Client: The target is a DUF6036 domain-containing protein from unclassified Elusimicrobiota: MNNNKIDKSVILNEIIAWDSIIGEKVNLIACGGAALTLLDVKEFTRDVHFVVPKAQEYHYLLKVLPRAGYKPIKSGGLKREYGFKFEFFKGNTVDATKLVHSPLKEDKHIKLKQFKYIYAGALNFYDLIISKLFKASPADIDDCLELIKLKREEIDVNKLKTHYLETSKLNVSGKDLKKNLESFLRVLGKAKLLKN
The starting nanobody, numbered sequentially along its chain, is: QVQLQESGGGSVQAGGSLTLSCAASGYTDYILQMGWFRQAPGKENEGVAAINTFNGSTTYADSVKGRFTISRDNAKDTVYLRMNSLKPEDTAIYYCASRVWRPGRRGEFNYWGQGTQVTVSS
Where does it sit?

Consultant: On a mostly helical patch, around target residues 136–149 and 180–191, which mixes nonpolar side chains with acidic D142, D143 and E146. All structures and binding changes here come from a model's assessment of each variant's interface, not from measurement.

Client: What does D29N/Y30R in CDR1 do?

Consultant: This mutant is predicted to bind more weakly. N29 gains contact with target K190, but R30 keeps only A191, losing tyrosine's packing against K190 and hydrogen bond to its backbone. That loss may outweigh the gain.

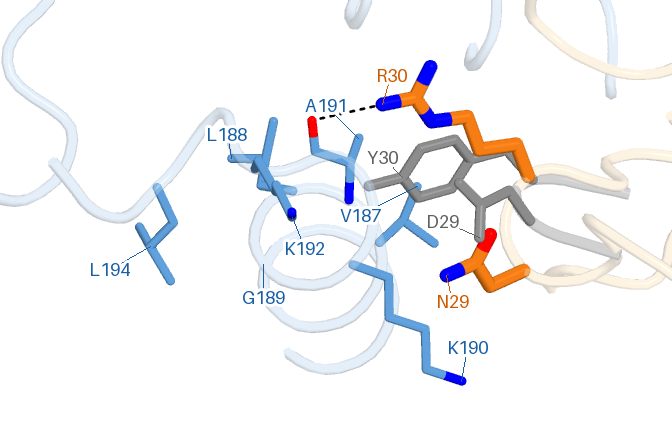
D29N/Y30R near target K190 and A191, with old side chains gray, new ones orange and target residues blue. In every panel, a dashed line is a polar contact in that particular model; the text goes by what most predictions agree on, which may be fewer bonds.

Client: And R99K in CDR3?

Consultant: The modelled interaction gets weaker. Arginine lies against target P138 and A139 and forms a salt bridge with D142, whereas lysine only grazes P138. Binder W101 also loses its hydrogen bond to E146. Positive charge alone seems insufficient.

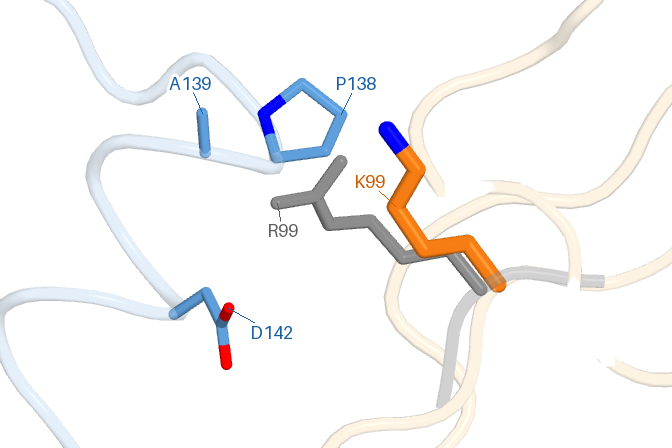
R99K beside target P138, A139 and D142.

Client: How about L32H/G107V?

Consultant: The pair is computed to be unfavorable. In CDR1, H32 keeps target I141 and trades packing on D142 for a hydrogen bond. In CDR3, V107 presses on D142, which glycine hardly reaches. Binder R106 loses its D142 salt bridge and E146 contact, perhaps through crowding, though neither mutation is isolated.

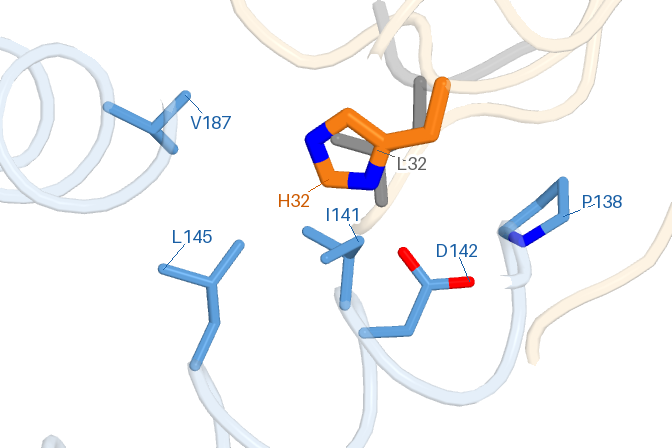
L32H beside target I141 and D142.

Client: What about F54L/W101K?

Consultant: Predicted binding is far weaker, with no reliable placement of the nanobody. In the baseline, the best design so far, CDR2's F54 nestles among target A136, I141, N180, S183 and F184, while CDR3's W101 covers D142, L145, K149 and A191. Removing both rings probably costs much packing.

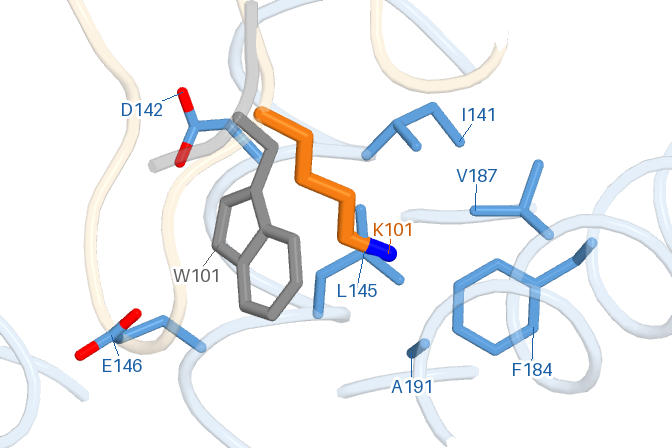
W101K overlaid on the baseline's pose, near target D142, L145 and E146.

Client: And W101F?

Consultant: It is computed to be unfavorable. Phenylalanine touches target D142, L145 and E146 but loses K149 and A191. Lacking tryptophan's ring NH, it also cannot donate the hydrogen bond to E146.

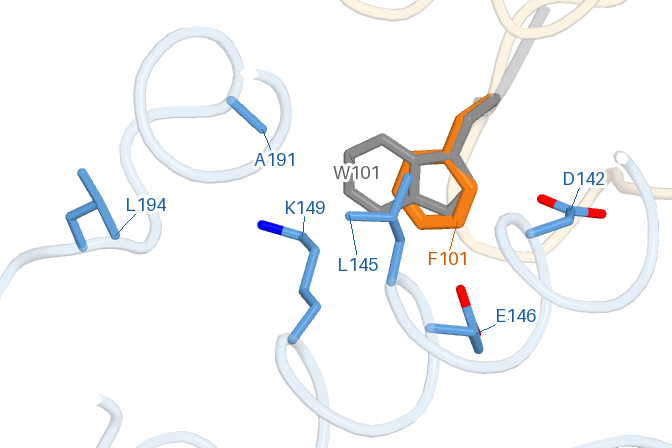
W101F beside target D142, L145, E146 and K149.

Client: What happens with Q33R/G107L?

Consultant: The modelled interaction gets much weaker. CDR1's Q33 normally rests on target P138, and G107 lies at the edge of D142. Larger side chains may not fit, but the mutant's position is too uncertain to tell which mutation matters.

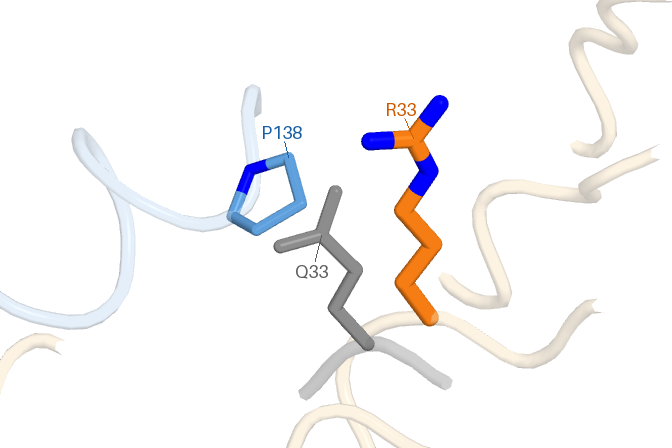
Q33R beside target P138.

Client: And N55D in CDR2?

Consultant: Predicted binding is essentially unchanged, so the baseline stays. Asparagine brushes target A136, while aspartate forms a salt bridge with K175. Exposed charge pairs often gain little over contact with water, which may apply here.

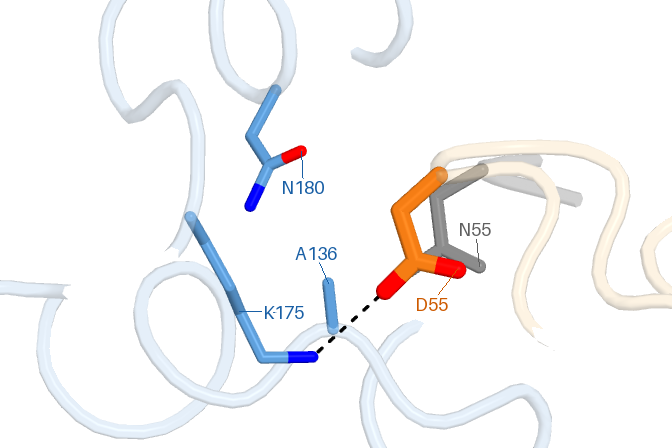
N55D near target A136 and K175.

Client: What does D29S/W101Y do?

Consultant: This mutant is predicted to bind more tightly and becomes the baseline. S29 touches target K190, where aspartate has no steady contact. Y101 packs against D142, L145 and E146 and, unlike phenylalanine, keeps the hydrogen bond to E146. Binder K76 also nears target R186, a like charge. Neither mutation can take sole credit.

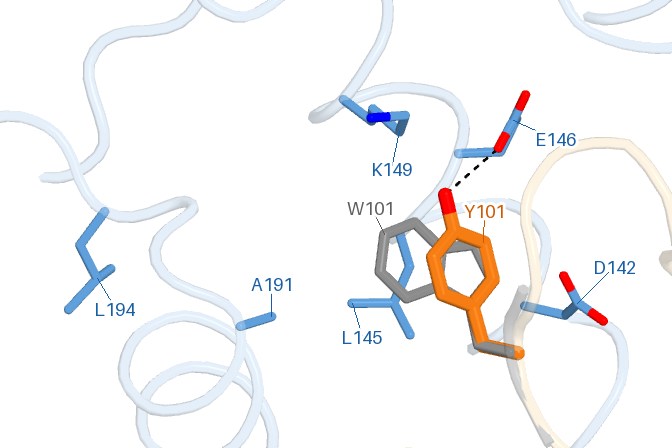
W101Y beside target D142, L145 and E146.

Client: And Y30R on that baseline?

Consultant: The modelled interaction weakens. Tyrosine rests on target A191, whereas arginine only skims K190 and A191. Binder K76 moves away from R186, but a flexible cation seems a poor substitute for a ring beside a lysine.

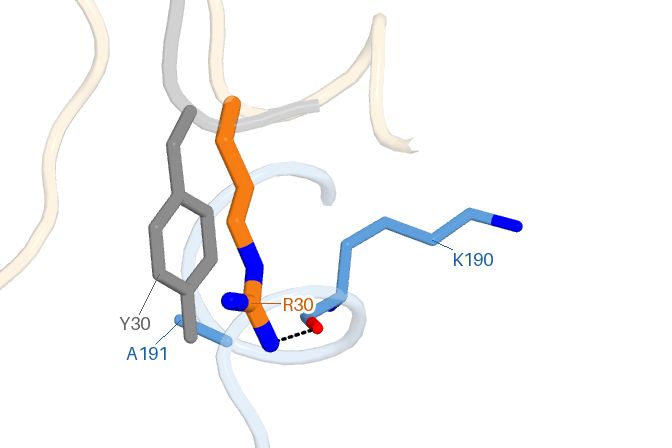
Y30R beside target K190 and A191.

Client: How about N52I in CDR2?

Consultant: It is computed to be strongly unfavorable, leaving no dependable pose. Asparagine hydrogen-bonds to the backbone of target A136 and touches P138. Isoleucine's branched, nonpolar side chain cannot make that bond, a plausible cause.

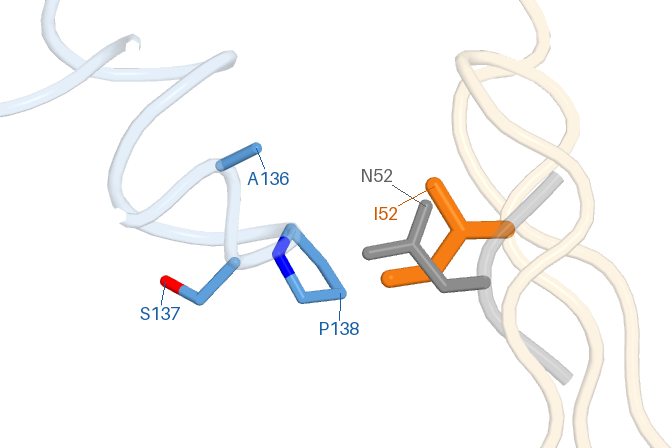
N52I beside target A136, S137 and P138.

Client: And R99W?

Consultant: The mutation is computed to be favorable and joins the baseline. Tryptophan keeps target P138 and A139 and replaces the D142 salt bridge with a hydrogen bond. Binder F54 gains V187, and K76 leaves R186. Arginine and tryptophan both offer a flat group with a hydrogen-bond donor, which may be what lysine lacks.

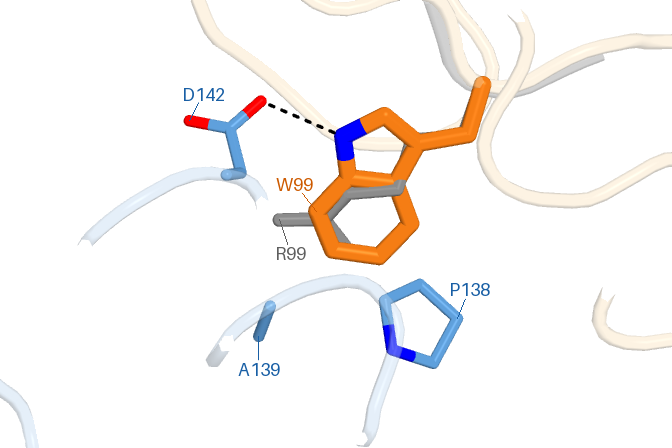
R99W beside target P138, A139 and D142.

Client: What about F54L alone?

Consultant: The modelled interaction holds about steady, and F54 is kept. Leucine retains target I141 and S183, loses F184 and V187, and adds a backbone hydrogen bond to S183. This points to W101K as the main problem in F54L/W101K, although the baseline differs.

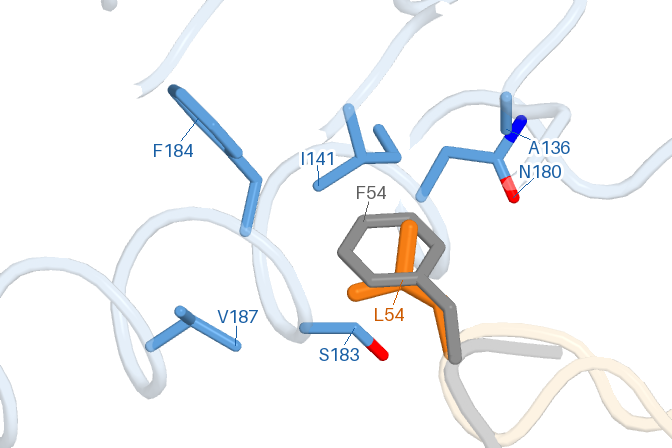
F54L among target I141, S183, F184 and V187.

Client: And R106N in CDR3?

Consultant: Binding is predicted to weaken. Arginine forms salt bridges with target D142 and D143 and lies against E146, despite nearby positive K42. Short, neutral asparagine only grazes K42, E43 and F44. A new backbone hydrogen bond from binder G104 to E146 apparently cannot compensate.

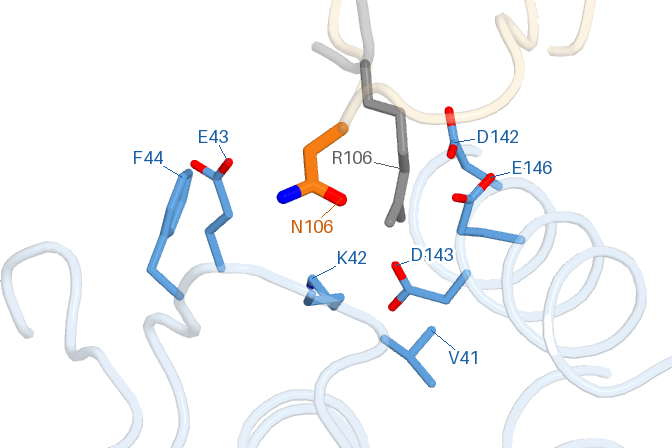
R106N near target K42, D142, D143 and E146.

Client: What does Y101I/P103I do?

Consultant: Far weaker binding is predicted, with no trustworthy pose. The baseline's Y101 packs and hydrogen-bonds along the target's D142–E146 stretch, and P103 rests on K149. Losing the ring, its hydroxyl or proline's restraint on CDR3 could each contribute.

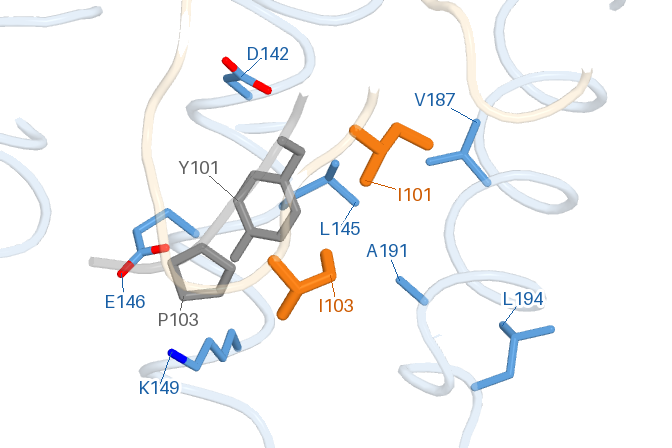
Y101I/P103I near target L145, E146 and K149.

Client: And Y30R/Y101L?

Consultant: This pair is computed to be very unfavorable, and its placement is unresolved. It removes the tyrosines that hydrogen-bond to target K190's backbone and to E146. Y30R alone keeps a pose on an earlier baseline, so leucine at 101 probably adds to the damage.

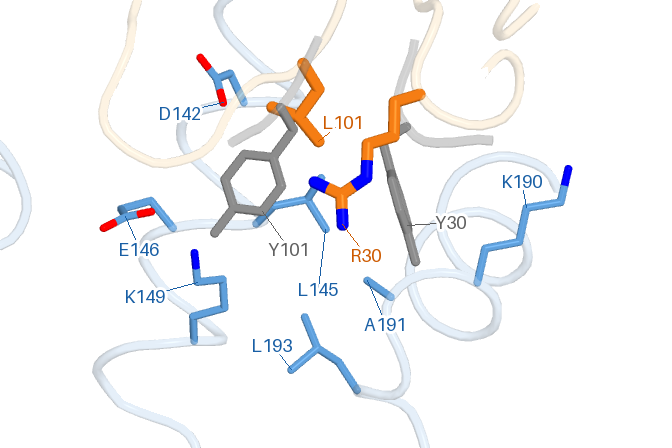
Y30R/Y101L near target E146, K190 and A191.

Client: How about N52R?

Consultant: The modelled interaction gets weaker. Arginine lies against target S137 and P138 but loses the A136 backbone hydrogen bond, while binder L32 loses P138 and F54 loses V187. Together with N52I, this suggests that asparagine's short polar reach matters.

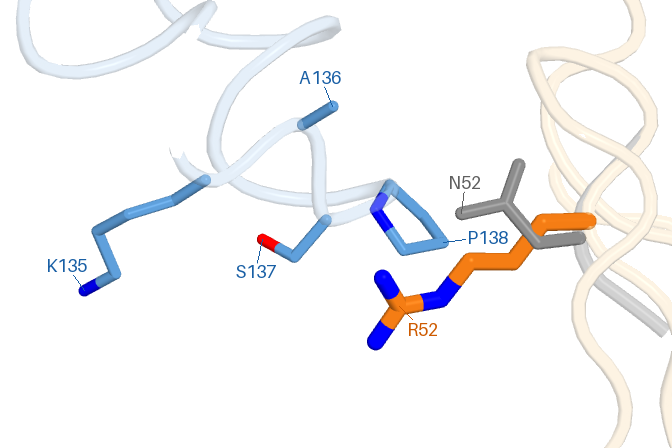
N52R beside target A136, S137 and P138.

Client: And Y30Q/Y101F?

Consultant: The mutant is predicted to bind more weakly. Q30 scarcely reaches target K190 and A191 and loses the backbone hydrogen bond. F101 keeps its packing but has no hydroxyl for E146. Binder W99's bond to D142 and F54's contact with V187 also disappear, so the loss may have several sources.

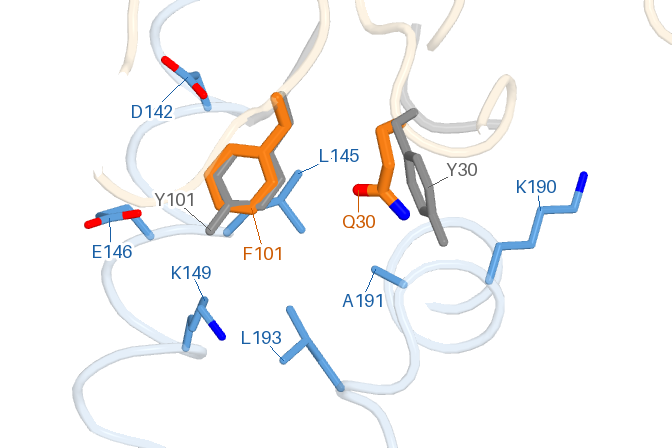
Y30Q/Y101F near target E146, K190 and A191.

Client: Which design is best overall?

Consultant: The one carrying D29S/R99W/W101Y. It is predicted to bind far more tightly than the start, though its modelled interface is only moderately certain.
Its sequence is: QVQLQESGGGSVQAGGSLTLSCAASGYTSYILQMGWFRQAPGKENEGVAAINTFNGSTTYADSVKGRFTISRDNAKDTVYLRMNSLKPEDTAIYYCASWVYRPGRRGEFNYWGQGTQVTVSS

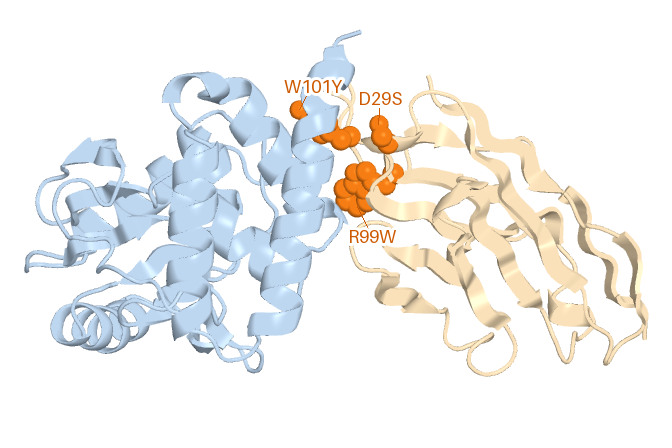
The final complex, with the target pale blue, the binder pale orange and changed side chains as orange spheres.

Client: So what does this target want from a binder?

Consultant: The predictions favor flat side chains that both pack and donate hydrogen bonds: W99 over target P138 and A139, bonding to D142; Y101 along L145, bonding to E146; and Y30 against K190 and A191. They also favor R106's long positive reach to D142 and D143, and compact N52 at the A136 backbone. Position 54 accepts phenylalanine or leucine beside I141, and S29 appears beneficial or tolerated, judged only alongside W101Y.

They disfavor lysine at 99, arginine at 30, isoleucine or arginine at 52, asparagine at 106 and phenylalanine at 101. Nonaromatic residues at 101 and added bulk at 107 also look risky, though that evidence comes only from paired mutations.